# Reading a nanobody interface, side chain by side chain

The target is a beta-ketoacyl synthase N-terminal domain-containing protein from Streptomycetaceae.

Target sequence: MTPHLPTPDAPPDRATVAEPYLLAHGRWTADGDGPPPAVAGFTGSPFNPSIALAAERCLRQHLRGPLADDGPVVAVVLVSVTGDLDTDRVVAEALDTGRRVPPLLFFQSNPNAVLGHIAARWKLRGPVISLGAGHGAPSATAAALLDDGEAELVLLLTAEPGVSTASLYTHAHPENGTAFS

Starting nanobody, numbered sequentially like the target rather than by an antibody scheme: QVQLVESGGGLVQAGDSLRLACAASGITVRSLNVGWFRQAPGKEREYIARIFGYTSSTYYADSVKGRYTISRDNAKNTAYLQMNSLKPEDTANYYCAADKYYWSLRSPGDYDYWGQGTQVTVSS

Predicted structure:
């Protein structure tokens, strides 16, 4: 017989972060697509152009062209497992503790440059962040940015050898329905 | 087939309120960017308000800001324009318009779907 045990403590008092709602997904694969279209300023590797193509395929599902000044605020987040773990750990720790991440991380790595290209092409006004391997679920990063009001939409990009993906997230809400249309 | 149908127009006195409705069918209003335009006789259509799909971010023209509120009810698949403190200058045909994509959405040509319009007349 189990003795009378106290109820486990309630979850932490901080606000519950709702799971984000996935609006669209785009993808590039070396095997399926071949070389991505060239992007000016990015040569010698498909890495940055493939990220740009995945972003393009994703964003076209919900954006007809560059956003107007009163368009939704869109953050851009890149997660790369093969990236700089030390730099990205510092950035991820700031996000996990609720610290503000500077909107443009110009001193990160070459992936920040392609993120700026994507943001400029589509007029995306939110934070631009690059993260490395070892961080929790990428969708949790998107949820945190949405919940703290830094963005209305999050474009989450992943880059791995031979595969780049883009996912567009918004706030989870009962009336937003299920994932992927 | 996507359809938008406005309702709620009518004749009112200055200072009164009206709520216009824009009922959607053939597409969910949750995903739509909905705009409201108005057109007085002999004038061009005026962009007055917009609500984005999903995010619910709103815009209001200066002529109506503070007096009009745009909203939607996803359960009824309907967008609304609440108009308070109406003035004779608000007399116009009111149109709801919608588009599936985020972009400019500042002019009539930016919207794929249109309602038939509903007349609002505000007497002095």
């Amino acid at each position: 017989m189990t003795p009378h045990l106290p109820t486990p403590d309630a979850p932490p008092d901080r606000a519950t972060v709702a799971e984000p709602y996935l609006l669209a997904h785009g993808r590039w694969t070396a095997d399926g697509d071949g070389p991505p279209p060239a992007v000016a300023g990015f040569t010698g590797s498909p890495f940055n152009p493939s990220i740009a193509l995945a972003a393009e395929r994703c964003l076209r599902q919900h954006l007809r062209g560059p956003l107007a000044d009163d368009g939704p605020v869109v953050a851009v987040v890149l997660v790369s497992v093969t990236g700089d773990l030390d730099t990205d750990r510092v950035v991820a720790e700031a996000l996990d503790t609720g610290r503000r991440v500077p909107p443009l991380l110009f001193f990160q790595s070459n992936p920040n440059a392609v993120l700026g290209h994507i943001a400029a092409r589509w007029k995306l006004r939110g934070p631009v962040i690059s993260l490395g391997a070892g961080h929790g679920a990428p969708s949790a990063t998107a949820a945190a940015l949405l919940d703290d009001g830094e963005a209305e939409l999050v474009l989450l990009l992943t880059a791995e050898p031979g595969v780049s993906t883009a996912s567009l997230y918004t706030h989870a809400h009962p009336e937003n329905g299920t994932a992927f249309s | 087939q996507v359809q938008l149908v406005e309702s709620g127009g009518g004749l009112v006195q200055a200072g009164d309120s009206l709520r216009l409705a824009c009922a959607a069918s053939g597409i969910t209003v949750r995903s739509l960017n909905v705009g409201w335009f108005r057109q007085a006789p002999g004038k061009e259509r005026e962009y007055i308000a917009r609500i984005f799909g999903y995010t619910s971010s709103t815009y209001y023209a200066d002529s109506v800001k503070g007096r009009y509120t745009i909203s939607r009810d996803n359960a009824k698949n309907t967008a609304y324009l609440q108009m308070n403190s109406l003035k004779p200058e608000d007399t116009a045909n009111y149109y709801c318009a919608a588009d599936k994509y985020y972009w400019s959405l500042r002019s009539p040509g930016d919207y794929d779907y249109w309602g038939q319009g509903t007349q609002v007349t505000v007497s002095s």

None of these binders has been made or tested, so every structure and binding effect here is a prediction.

## The CDR2 and CDR3 contacts

It seems that Arg50Met, Tyr54Trp and Arg106Phe, placed in the starting design, are strongly unfavorable to predicted binding. In that design, our template, Arg50 in CDR2 and Arg106 in CDR3 form salt bridges with target Asp70, while CDR2's Tyr54 rests on target Tyr21 and Leu23. The mutant has no reliable docking position. Uncharged side chains cannot replace those salt bridges, though the bulkier tryptophan may also contribute.

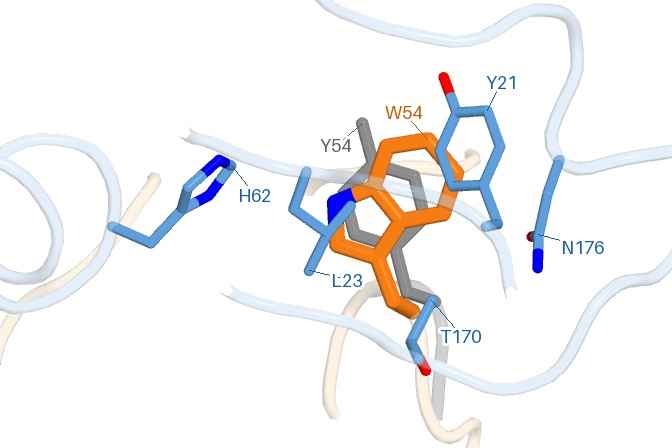
Tyr54Trp laid onto the template's pose near target Tyr21 and Leu23, with the old side chain gray, the new one orange and target residues blue. In every panel, a dashed line is a polar contact in that particular model; the text follows the consensus of the predictions, so the two can differ.

From what the model says, combining Tyr54Leu, Tyr101Phe and Tyr102Leu likely diminishes binding. Leu54 reaches target Leu23 but not Tyr21. In CDR3, Phe101 keeps target His62 and Arg64 but lets go of Gln61 and Leu63. Leu102 retains a backbone hydrogen bond to target His62 but loses the tyrosine's packing, and binder Ser57 loses its bond to target Glu152. The smaller side chains apparently cover too little surface.

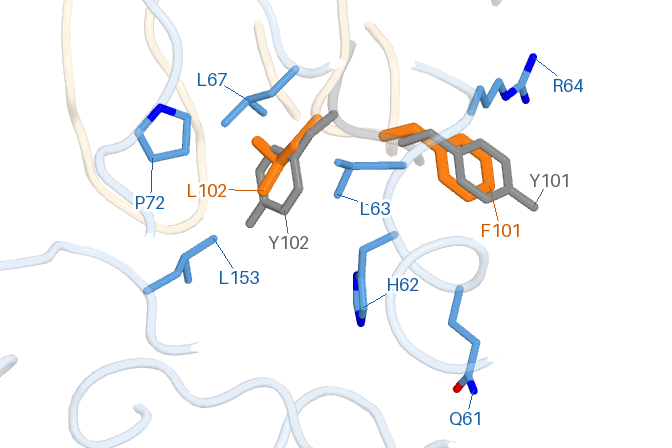
Tyr102Leu and Tyr101Phe beside target Gln61 to Arg64, Pro72 and Leu153.

Taken together, Arg50Lys and Arg106Tyr appear to disfavor modelled binding heavily. No dependable pose remains once both partners of target Asp70 change. Lysine keeps the charge but lacks arginine's broad hydrogen-bonding head, and tyrosine is neutral, so a weaker hold on that aspartate is a plausible cause.

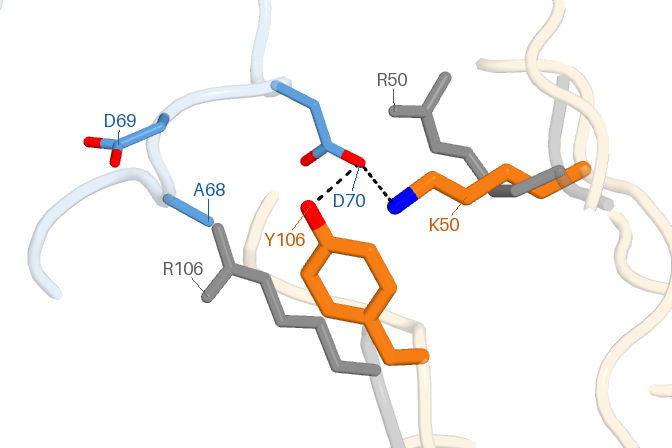
Arg106Tyr and Arg50Lys near target Asp70.

If Lys100Arg and Tyr101Asn are introduced, the predicted verdict is severe impairment. In the template's CDR3, Lys100 only grazes target His62, whereas Tyr101 lies along Gln61 to Arg64, where a helix runs into a loop. The model cannot place this mutant with confidence. Losing the broad ring is the likelier culprit, although the two changes are not separated.

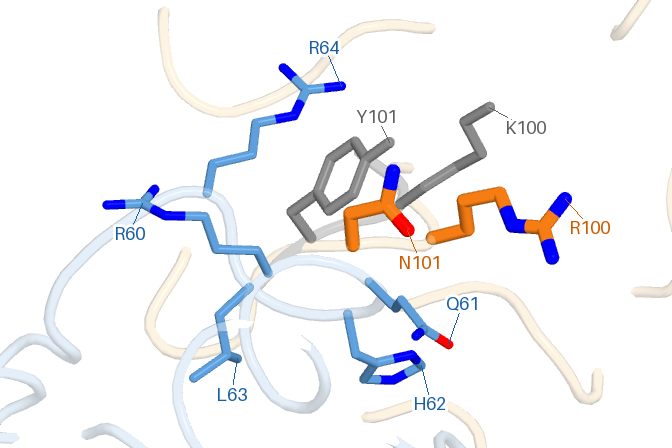
Tyr101Asn and Lys100Arg beside target Arg60 to Arg64.

## The aromatic side chains and their neighbors

Arg30Thr, Tyr54Arg and Tyr102Val, placed in the template, seem very unfavorable to computed binding. They remove CDR1's Arg30 from target Glu175, the Tyr54 ring from target Tyr21 and Leu23, and the Tyr102 ring from target His62, Leu63, Pro72 and Leu153. No trustworthy complex emerges. Valine is probably too short for that largely nonpolar patch, but any of the three could be responsible.

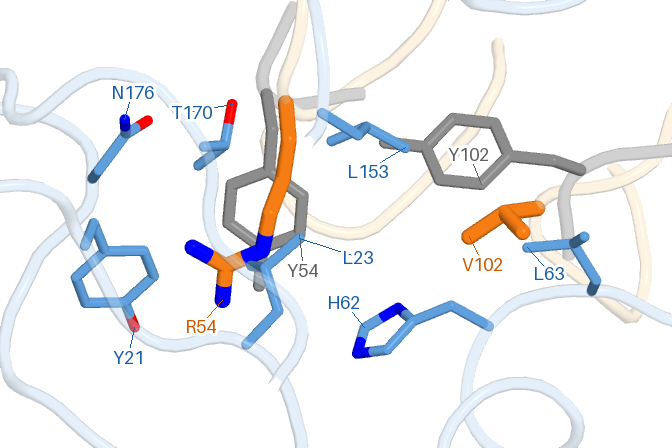
Tyr102Val and Tyr54Arg laid onto the template's pose near target Tyr21, Leu23, His62 and Leu153.

According to the model, Thr28Ser with Trp103Ser likely enhances binding. Position 28 in CDR1 has no stable contact either way. In CDR3, the little Ser103 touches target Arg64 as the tryptophan did, suggesting that the large ring is dispensable. Binder Tyr102 even loses its backbone bond to Arg64, so the contacts do not explain the gain. This mutant becomes the template.

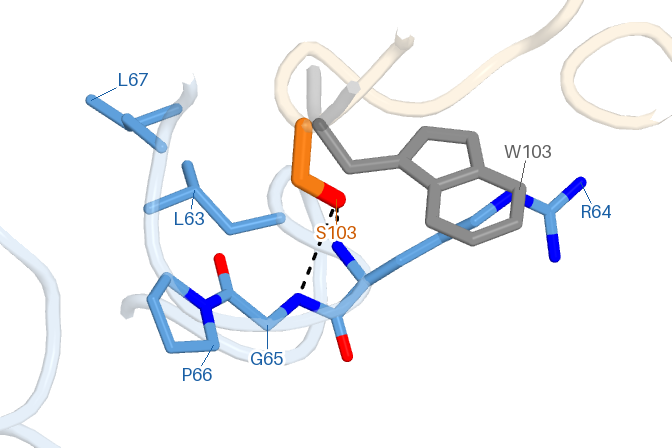
Trp103Ser beside target Leu63 to Leu67.

As a pair, Tyr54Trp and Tyr101Ile appear to disfavor predicted binding sharply. The template's Tyr54 sits against target Tyr21, Leu23 and Thr170, and Tyr101 still spans target Gln61 to Arg64. The mutant finds no convincing pose. Tryptophan may crowd the first site, or branched isoleucine may be a poor substitute for a flat ring at the second.

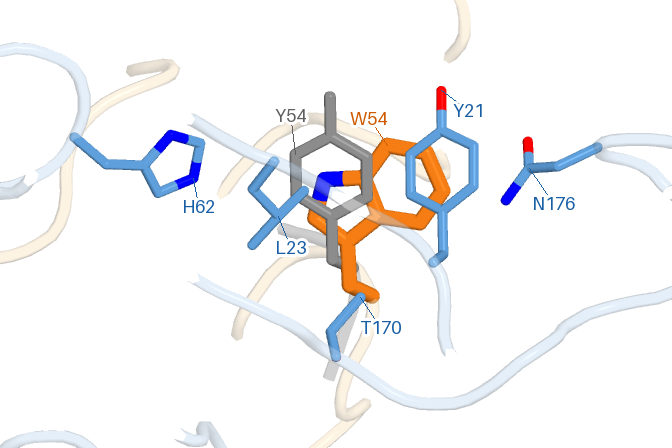
Tyr54Trp near target Tyr21, Leu23 and Thr170.

With Ser57Thr, Asp99Pro and Tyr101Glu introduced, the computed verdict is major impairment. The template uses Ser57 to hydrogen-bond with target Glu152 and CDR3's Asp99 to pair with target Arg64, while the mutant's placement is uncertain. Proline could distort CDR3, and glutamate offers no ring for packing. This is another poor prediction for a design lacking Tyr101, though that replacement never comes alone.

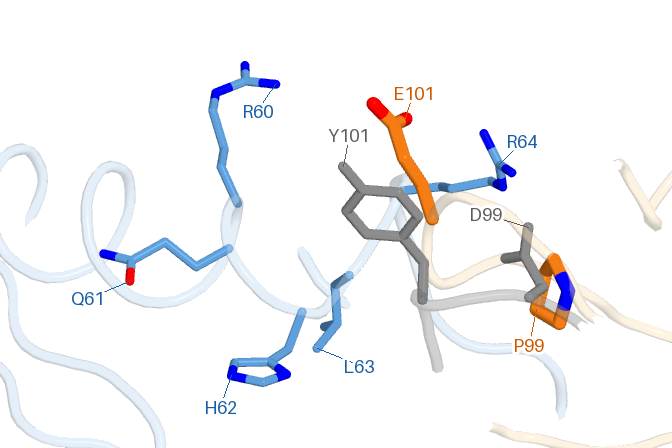
Tyr101Glu and Asp99Pro laid onto the template's pose beside target Arg60 to Arg64.

## The surface around target Tyr21

It seems that Ser28Thr, Arg30Phe and Tyr54Gly together are favorable to predicted binding. Arg30 only brushes target Tyr21 and Gly177 in the template, but Phe30 settles against Tyr21 and the loop residues Ala172, His173 and Pro174. Gly54 gives up a ring and makes a backbone hydrogen bond to target Thr170. The restored Thr28 just skims Tyr21.

The pose shifts too. Binder Ser31 meets target Tyr21, Tyr102 exchanges target Leu63 for Leu23, and the Lys100 backbone bonds to target His62. Meanwhile, binder Arg50 loses its bond to the Asp70 backbone and Thr55 leaves target Leu153. Removing the ring at 54 may let a ring at 30 take over around Tyr21. All three replacements enter the template.

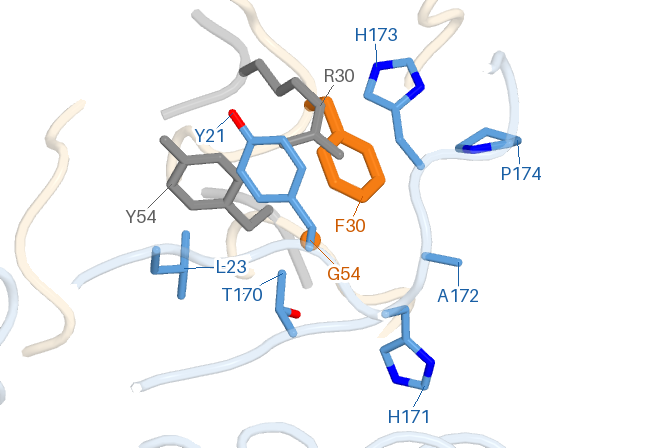
Arg30Phe and Tyr54Gly with target Tyr21, Leu23 and Thr170 to Pro174.

From what the model says, Ser31Thr likely has no real effect on binding. With its extra methyl group, this CDR1 residue reaches target Leu23 as well as Tyr21, and binder Tyr102 regains target Leu63. The added contacts bring no clear benefit, so Ser31 stays.

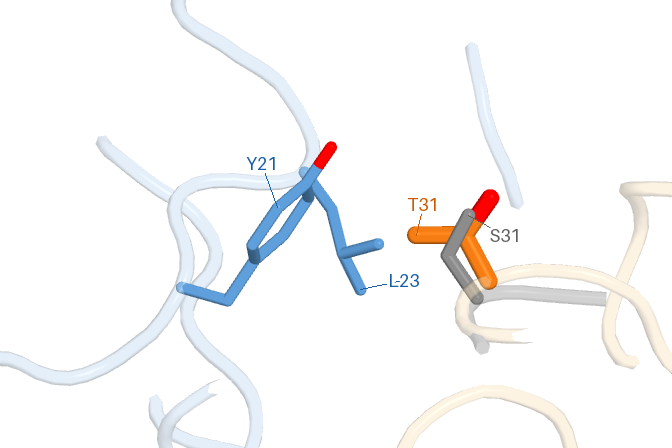
Ser31Thr beside target Tyr21 and Leu23.

## Around target Arg64, Pro72 and His173

Taken on its own, Asp99Thr appears to favor computed binding. The salt bridge to target Arg64 dwindles to a faint touch, binder Phe52 gains contact with target Glu152, and Gly54 loses its bond to target Thr170. These changes do not readily explain the improvement. Binder Asp112 also pairs with Arg64, so a second acid may be redundant, given the cost of stripping water from a charge. Thr99 joins the template.

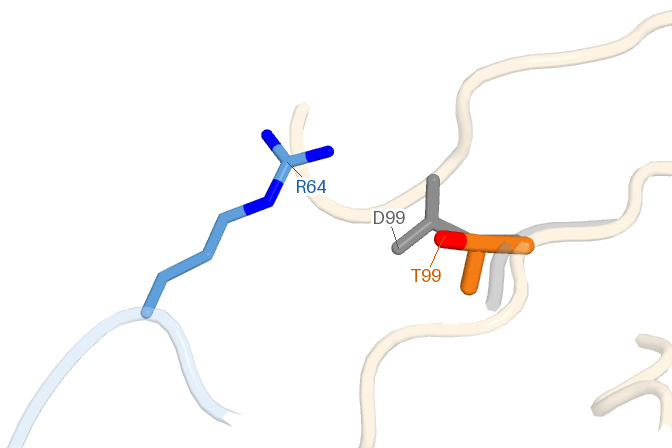
Asp99Thr beside target Arg64.

If Phe30Gly and Lys100Arg are introduced, the predicted verdict is a large impairment. Arg100 keeps the lysine's packing and backbone bond with target His62. Gly30, however, retains only a trace of contact with target His173, and binder Ser31 comes off target Tyr21. The missing ring is the more likely cause.

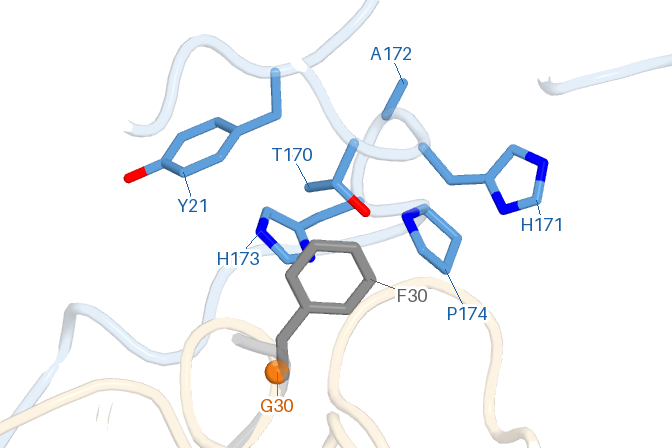
Phe30Gly near target Tyr21 and Ala172 to Pro174.

Phe52Tyr, placed in the template, seems inconsequential for predicted binding. This CDR2 ring stays on target Pro72 and Glu152 but leaves Gly71. Binder Thr55, Ser57 and Ser104 pick up packing against target His171, Glu152 and Asp70, respectively. The hydroxyl appears to be tolerated without helping, and Phe52 remains.

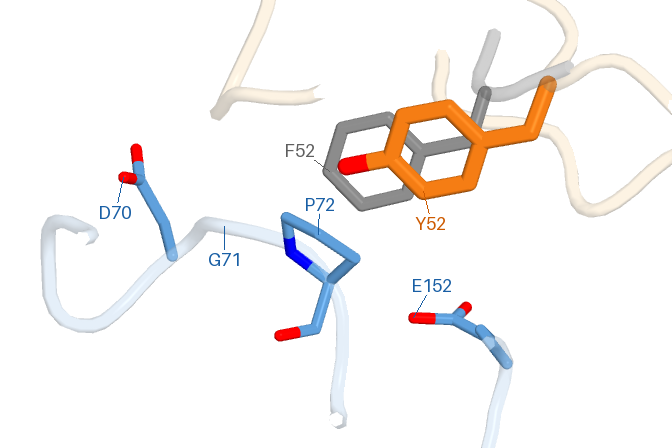
Phe52Tyr beside target Asp70 to Pro72 and Glu152.

By the model's account, Phe30Asp likely diminishes binding a great deal. The aspartate abandons target Tyr21 and Ala172 to Pro174, making only glancing contact with Asn176 and Phe180. This single replacement shows that position 30 matters: a short, charged side chain apparently cannot stand in for a ring among these aromatic and nonpolar surfaces.

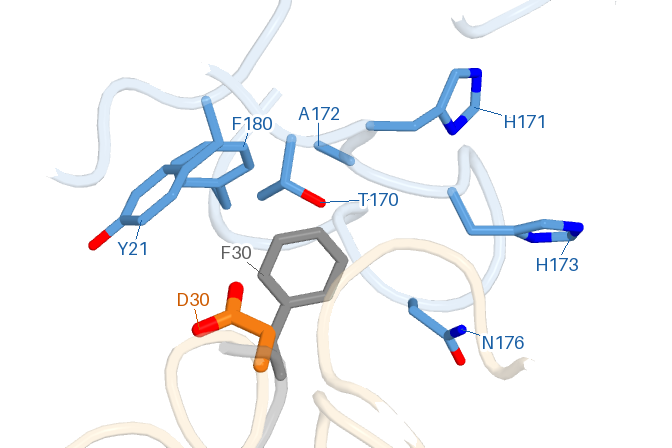
Phe30Asp with target Tyr21, His173, Asn176 and Phe180.

Taken together, Phe30Gly, Lys100Arg and Ser107Arg appear to disfavor modelled binding strongly. Gly30 has no lasting contact, Arg100 again preserves the interactions with target His62, and CDR3 position 107 makes no stable contact as serine or arginine. The evidence again points toward the loss of Phe30.

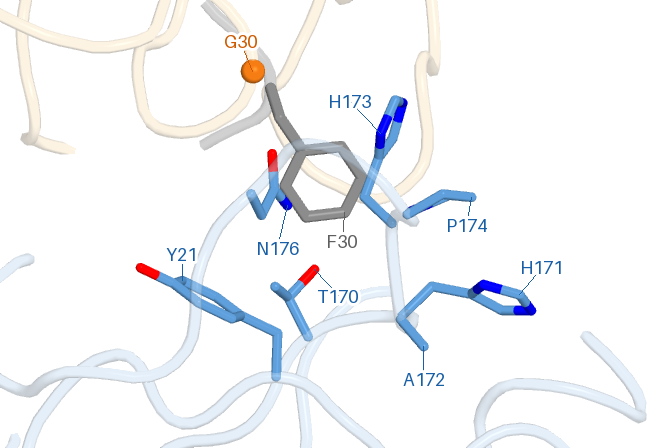
Phe30Gly near target Tyr21 and Thr170 to Pro174.

## What this target wants from a binder

The best design is the template that took in Asp99Thr. It differs from the start by Arg30Phe, Tyr54Gly, Asp99Thr and Trp103Ser, has a confidently modelled interface, and is predicted to bind far better.

Its sequence: QVQLVESGGGLVQAGDSLRLACAASGITVFSLNVGWFRQAPGKEREYIARIFGGTSSTYYADSVKGRYTISRDNAKNTAYLQMNSLKPEDTANYYCAATKYYSSLRSPGDYDYWGQGTQVTVSS

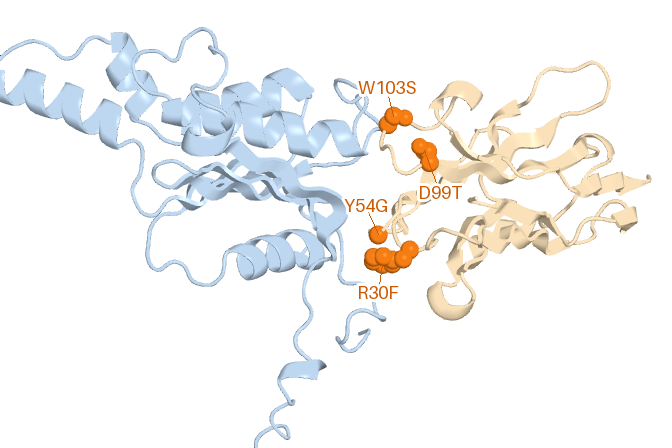
The whole final complex, with the target pale blue, the binder pale orange and side chains that differ from the start as orange spheres.

The predictions favor aromatic rings at key binder positions. Phe30, introduced alongside Gly54, covers target Tyr21 and Ala172 to Pro174. Tyr101 follows target Gln61 to Arg64, Tyr102 lies on target Leu23, Pro72 and Leu153, and either phenylalanine or tyrosine at 52 suits target Pro72 and Glu152.

The favored design also keeps its polar anchors. Binder Arg106 pairs with target Asp70, and Arg50 again bonds to that residue's backbone. Binder Asp112 pairs with target Arg64, Ser57 bonds to target Glu152, and the backbones at 100 and 102 hold target His62. Small neutral residues suffice at binder positions 31, 99 and 103.

The clearest thing to avoid is trading Phe30 for aspartate, and probably for glycine. The predictions also discourage replacing both arginines at target Asp70, shrinking Tyr101 or Tyr102, and putting tryptophan at 54, although those warnings all rest on mutants with several replacements.